Designing a minibinder against a Nocardia DUF4254 protein

A tyrosine, followed directly by a histidine, gives this largely helical site on a DUF4254 domain-containing protein from Nocardia cyriacigeorgica a distinctive aromatic patch. The binder is a 66-residue miniprotein. Every structure and binding effect described here is a prediction, however plausible, and none has been measured.

Target sequence: MLVPAREVGRGLHRPRHRDRPTVLLASHPYRAVTDVPCADQVLQACRGCPAAVAHHPVLSAAAELADLHARQTRHPRADADEIAWQRATLMLVIDKCVAVSTPTPFPAARVHTETVGGVVDRLAQFTVDAYRALTGTADDEYHRACNRLADLATAYQDLVDELAAGTRRLPRLDRPTV

Starting binder: MSRAAELLEALPHRWPGMGADYRLPPEVLSRYRRDVKRALRRARSLEEAERMAREIERRYAPYARR

Modelled complex:
């Protein structure tokens, strides 16, 4: 283990060009650490708020996942295989961003069974479900959709907090799931 | 799909949802839903629908801050 564990894990070598630093930045006191977005930011992205989406790849992916879920709900059988591949790609983008944005977990950190990309995909689905139930016929379906979304948003926030604290470990990104 | 559902999906930012989706207490969710559905039926344009949505979100914001 020749690389300090607290660094982002990039750039032990010099940048290939001047416009992107790949130099180790962990010792620089003014380097901002990019945080994983909070639940409220993810939910705003799933609702299509473009200002937040434009500045973070996790939020952009969340918005695209919500669009895919909305398309699938409207046309359940159309392009199902293509949509499934697009969702998987977006979840992988989220997982890669999370991996570079969180500290190395403590050795005893518990393994979480779901990836952050998977949780965001479900947040996107539940957001679409809640908006459709908002204008639907059954009020109790709306209440259930809101409760389901709120419970998952709380679970997402807890996971992000534990990842930031180094007390939770995610499944490895290079393991096949298909 | 109803006209109200179609209008909601056409909104550029989708309904803001600040208190409607998971932050409003159960005792006000039905009122919020009713107000949203009324606004969507009355709106004559996407801009008007968005304006009415923001007003509804402001009206219900105090309930969401528990």
């Amino acid at each position: 283990m020749l690389v300090p564990a607290r660094e982002v894990g990039r750039g032990l070598h010099r940048p290939r060009h001047r416009d992107r630093p790949t130099v180790l930045l962990a010792s620089h006191p003014y380097r901002a650490v990019t945080d994983v977005p909070c639940a409220d930011q993810v939910l705003q992205a799933c609702r299509g708020c473009p200002a937040a989406v434009a500045h973070h790849p996790v939020l952009s992916a969340a918005a695209e996942l919500a669009d895919l879920h909305a398309r699938q709900t409207r046309h359940p059988r159309a392009d199902a295989d293509e949509i499934a591949w697009q969702r998987a790609t977006l979840m992988l983008v989220i997982d890669k961003c999370v991996a570079v944005s969180t500290p190395t977990p403590f050795p005893a950190a518990r393994v979480h069974t779901e990836t952050v990309g998977g949780v965001v995909d479900r947040l996107a689905q539940f957001t679409v479900d809640a908006y459709r139930a908002l204008t639907g016929t059954a009020d109790d379906e709306y209440h259930r959709a809101c409760n389901r979304l709120a419970d998952l948003a709380t679970a997402y926030q807890d996971l992000v907090d534990e990842l930031a604290a180094g007390t939770r470990r995610l499944p490895r990104l290079d393991r096949p799931t298909v | 799909m109803s006209r109200a559902a179609e209008l909601l999906e056409a909104l550029p930012h989708r309904w803001p949802g600040m208190g409607a989706d998971y932050r409003l207490p159960p005792e006000v969710l039905s009122r919020y839903r009713r107000d949203v559905k009324r606004a969507l039926r009355r709106a004559r344009s996407l801009e008007e629908a968005e304006r009415m949505a923001r007003e509804i979100e402001r009206r219900y914001a105090p309930y969401a801050r528990r």

The binder's third helix lies along target L134, D139, Y142, H143 and C146. Its second helix reaches D40 and R47, and its first lies near Y131. Each variant is built on the incumbent, the best design so far, and compared with it.

1. Looking at Y32N, the predicted binding verdict is neutral. Binder Y32 rests against target L134, while asparagine instead hydrogen bonds to target Y142. Elsewhere, binder R23 gains a salt bridge to D151, and binder K37 loses its hydrogen bond to the G136 backbone. The gains and losses may simply cancel, and the starting design stays.

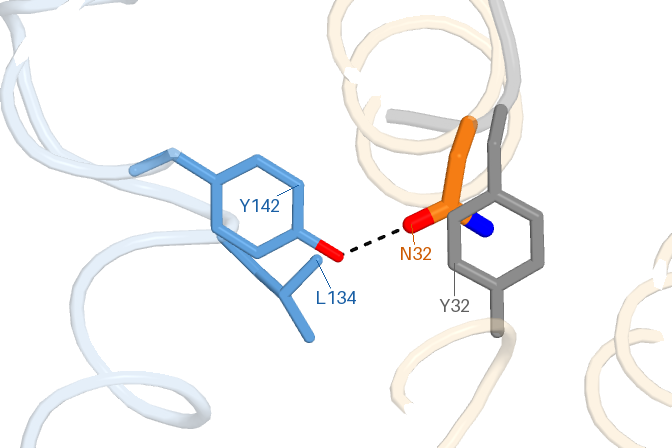
Y32N beside target L134 and Y142, with the old side chain gray, the new one orange and target residues blue. Dashes in these pictures mark polar contacts in a single prediction; the text follows the consensus of the predictions, so the two can differ.

2. With S30V in place, predicted binding falls. The serine, on the third helix, hydrogen bonds to target D139 and H143. Valine has no hydroxyl and only grazes H143, and binder R33 also loses its close packing against D139. The likely cost is leaving polar target groups without a partner.

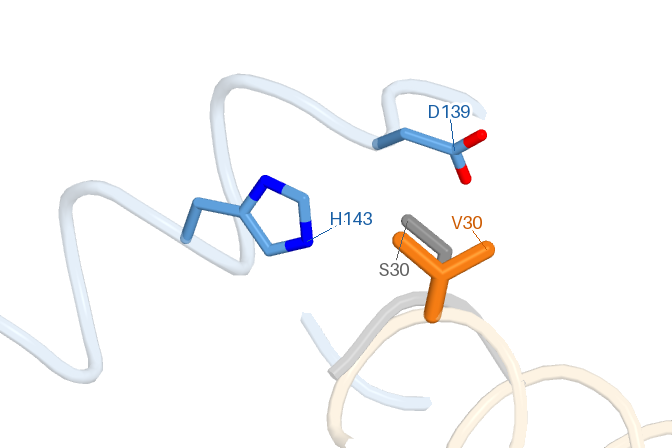
S30V with target D139 and H143.

3. Predicted affinity for the target is reduced after R33Y. The arginine forms a salt bridge with target D139 and hydrogen bonds to the backbone of A133, L134 and G136. Tyrosine fits against L134, A138, D139 and Y142, but of those polar links it keeps only the one to G136. Binder K37 picks up the L134 backbone, while binder Y32 loses touch with L134. Carbonyls at a helix end suit a positive group with several donors, which a ring probably cannot replace.

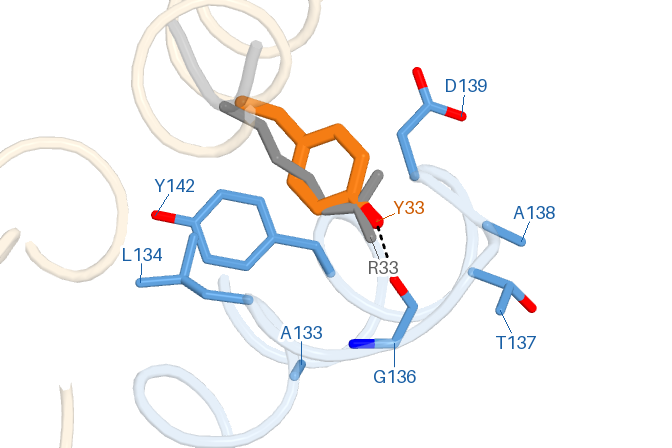
R33Y among target A133, L134, G136 to D139, and Y142.

4. With the incumbent as the baseline, L29F sharply lowers predicted affinity. The leucine, also on the third helix, nestles among target Y142, H143 and C146, whereas phenylalanine reaches only H143. I read this as a matter of shape, with the rigid ring too bulky to sit where leucine does.

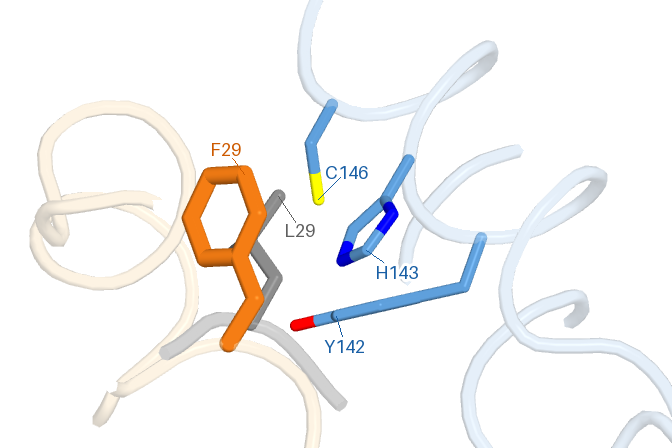
L29F with target Y142, H143 and C146.

5. For G17E, the computed binding verdict is neutral. This glycine in the second helix only brushes target R47, and so does the glutamate. Opposite charges might look like a natural pair, but no salt bridge forms in the model.

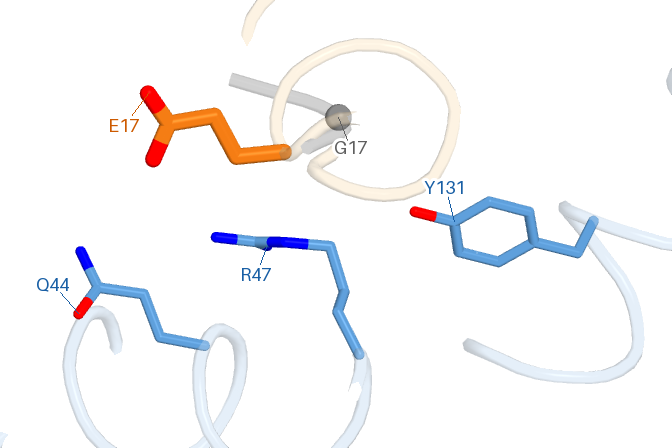
G17E near target Q44, R47 and Y131.

6. With A5Y in place, modelled binding stays level. The alanine, early in the first helix, makes glancing contact with target T135, and tyrosine finds no lasting partner. A large side chain seems to add little at this edge of the interface.

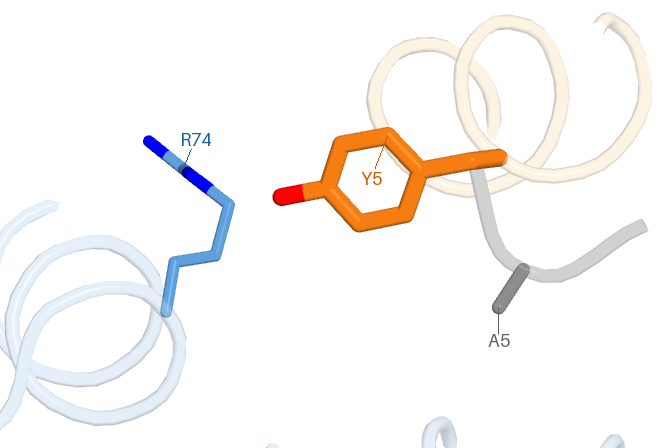
A5Y near target R74, with the old binder laid onto the new pose.

7. Expected affinity after S30I is reduced. Isoleucine does settle against target H143, more fully than valine, but it too gives up the serine's hydrogen bonds to D139 and H143. Together, these replacements suggest that nonpolar contact cannot make up for the hydroxyl.

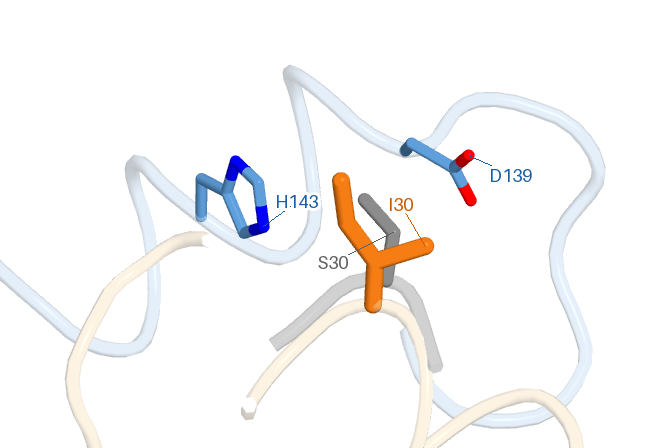
S30I with target D139 and H143.

8. Against the incumbent, D21I keeps predicted affinity at baseline. The aspartate, on the second helix, forms a salt bridge with target R47, while isoleucine leans on Y142 and C146 instead. Trading a charge pair for hydrophobic contact appears to be an even exchange in this background, so the replacement is not kept.

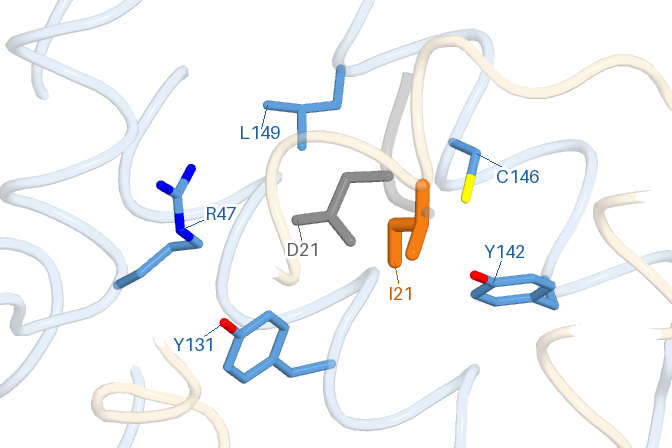
D21I with target R47, Y131, Y142, C146 and L149.

9. Looking at R23Q, the predicted verdict is strongly unfavorable. Binder R23 pairs with target D40 in a salt bridge. The shorter, uncharged glutamine holds no stable contact, and binder Y32 also comes away from L134. Arginine's charge, its reach or both probably help secure the second helix.

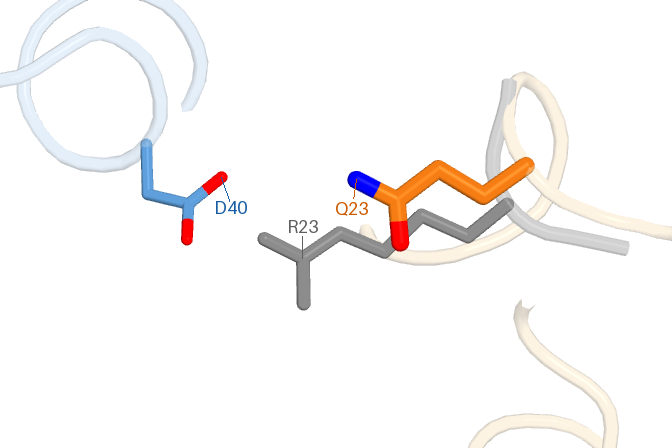
R23Q with target D40.

10. With P16A in place, computed binding holds level. The proline, in the loop after the first helix, lightly touches target R47 and Y131. Alanine sits more firmly against Y131, but a methyl group apparently offers too little to matter.

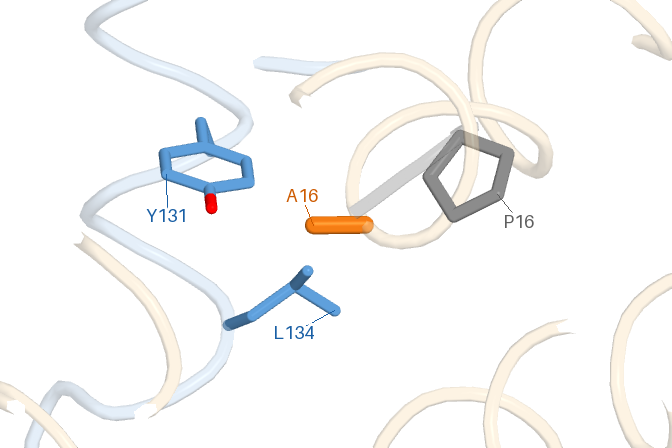
P16A near target Y131 and L134, with the old binder laid onto the new pose.

11. Predicted affinity after L29V is reduced. Valine loses the leucine's contacts with target Y142, H143 and C146, meeting D139 instead as the binder shifts. Binder K37 gains contact with T135, but binder S30 loses its hydrogen bond to H143. With both a larger and a smaller residue faring worse, this spot seems closely matched to leucine.

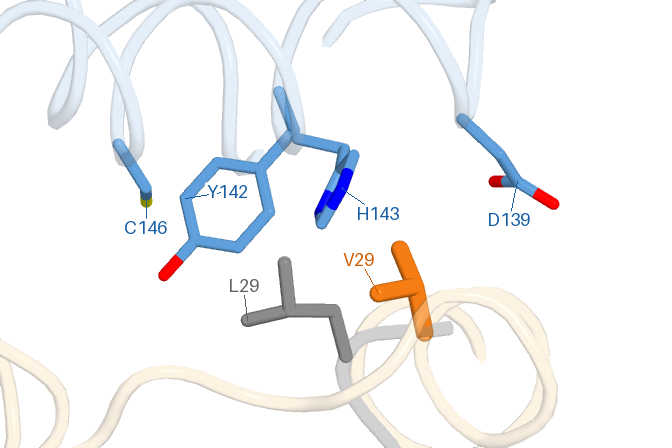
L29V with target D139, Y142, H143 and C146.

12. Relative to the incumbent, R14N leaves expected affinity at baseline. The arginine, at the end of the first helix, loses its salt bridge to target D67, and asparagine has no persistent partner. New hydrogen bonds join the binder's G19 backbone to R47 and binder D21 to Y142. Either these compensate or the outlying salt bridge contributes little.

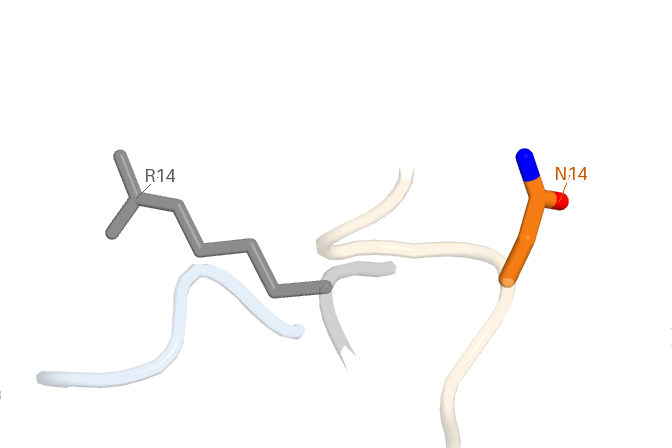
R14N, with the old binder laid onto the new pose and no target residue close enough to draw.

13. For P12I, the predicted binding verdict is favorable. The proline, in the first helix, has no consistent target contact, whereas isoleucine lies against target Y131. Binder Y32 loses its contact with L134. Covering the aromatic ring may explain the gain, and removing a proline could also steady the helix. This variant becomes the incumbent.

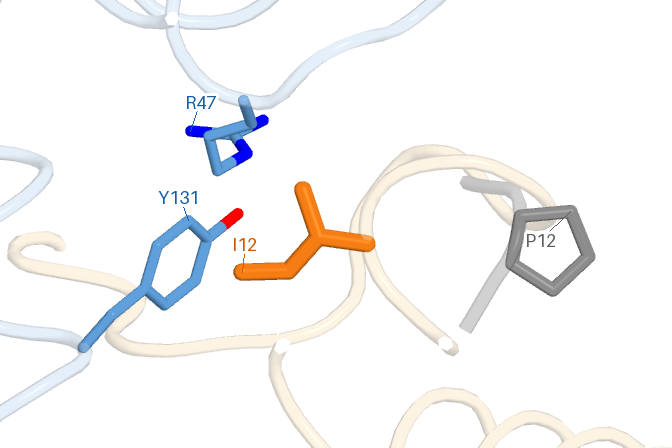
P12I near target R47 and Y131, with the old binder laid onto the new pose.

14. With Y22D in place, predicted binding falls steeply. In the incumbent, this second-helix tyrosine hydrogen bonds to target D40 and fits against L43, L149 and A150. The variant cannot be placed reliably, so its contacts are unknown. Presumably a short, negative side chain suits neither that nonpolar surface nor the acidic D40.

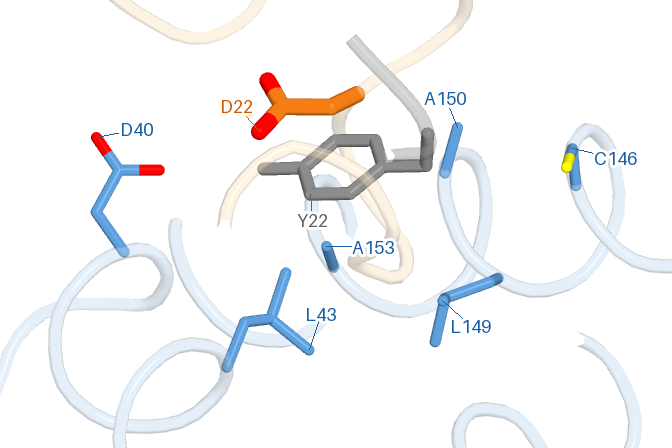
Y22D laid onto the earlier design's pose, with target D40, L43, C146, L149, A150 and A153.

15. Predicted affinity after D21I, now on the P12I background, is improved. Here binder D21 has no salt bridge to lose, and aspartate and isoleucine alike only skim target Y142, so local contacts do not explain the gain. The binder repositions: its E9 now touches and hydrogen bonds to Y131, and its H13 backbone bonds to R47. Binder L8 leaves Y131 and T135, and binder I12 leaves Y131. The replacement is kept, and its neutral showing earlier suggests that its effect depends on context.

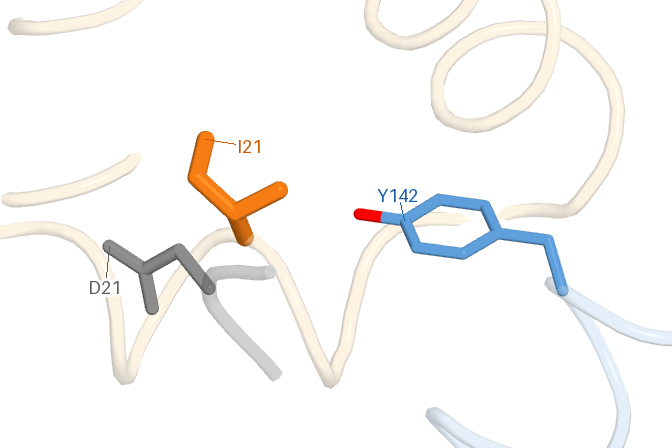
D21I with target Y142.

The best design overall is P12I+D21I. It is predicted to bind far better than the start, with a confidently modelled interface.

Final binder: MSRAAELLEALIHRWPGMGAIYRLPPEVLSRYRRDVKRALRRARSLEEAERMAREIERRYAPYARR

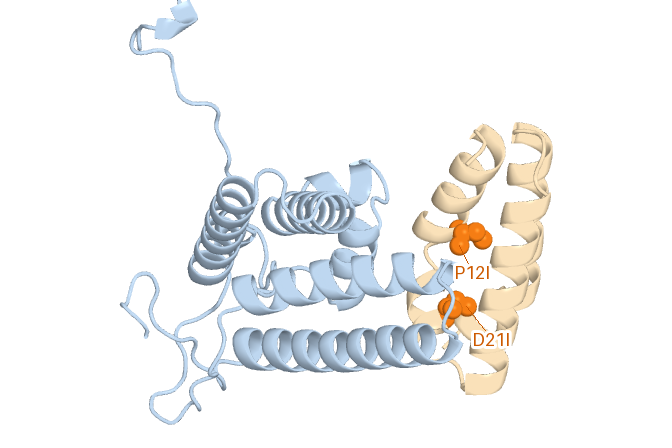
The final complex, with the target pale blue, the binder pale orange and the changed side chains as orange spheres.

The predictions favor keeping the third helix as the core of the interface. Binder position 29 wants leucine against target Y142, H143 and C146, rather than phenylalanine or valine. Position 30 wants serine's hydroxyl for D139 and H143, rather than a branched nonpolar residue. Position 33 wants arginine for D139 and the backbone from A133 to G136, and tyrosine is a weaker substitute.

On the second helix, they favor tyrosine at 22 and arginine at 23, and argue strongly against aspartate and glutamine, respectively. In the final model Y22 rests on target C146 and L149, and R23 on A150. Neither retains its link to D40, so their value may extend beyond polar bonds.

Binder positions 5, 14, 16, 17 and 32 tolerate the replacements tried, without benefit. The predicted gains come from isoleucine at 12 and then at 21, although neither makes a firm target contact in the final model. They may work by changing how the binder sits against target R47 and Y131, so they are best carried together.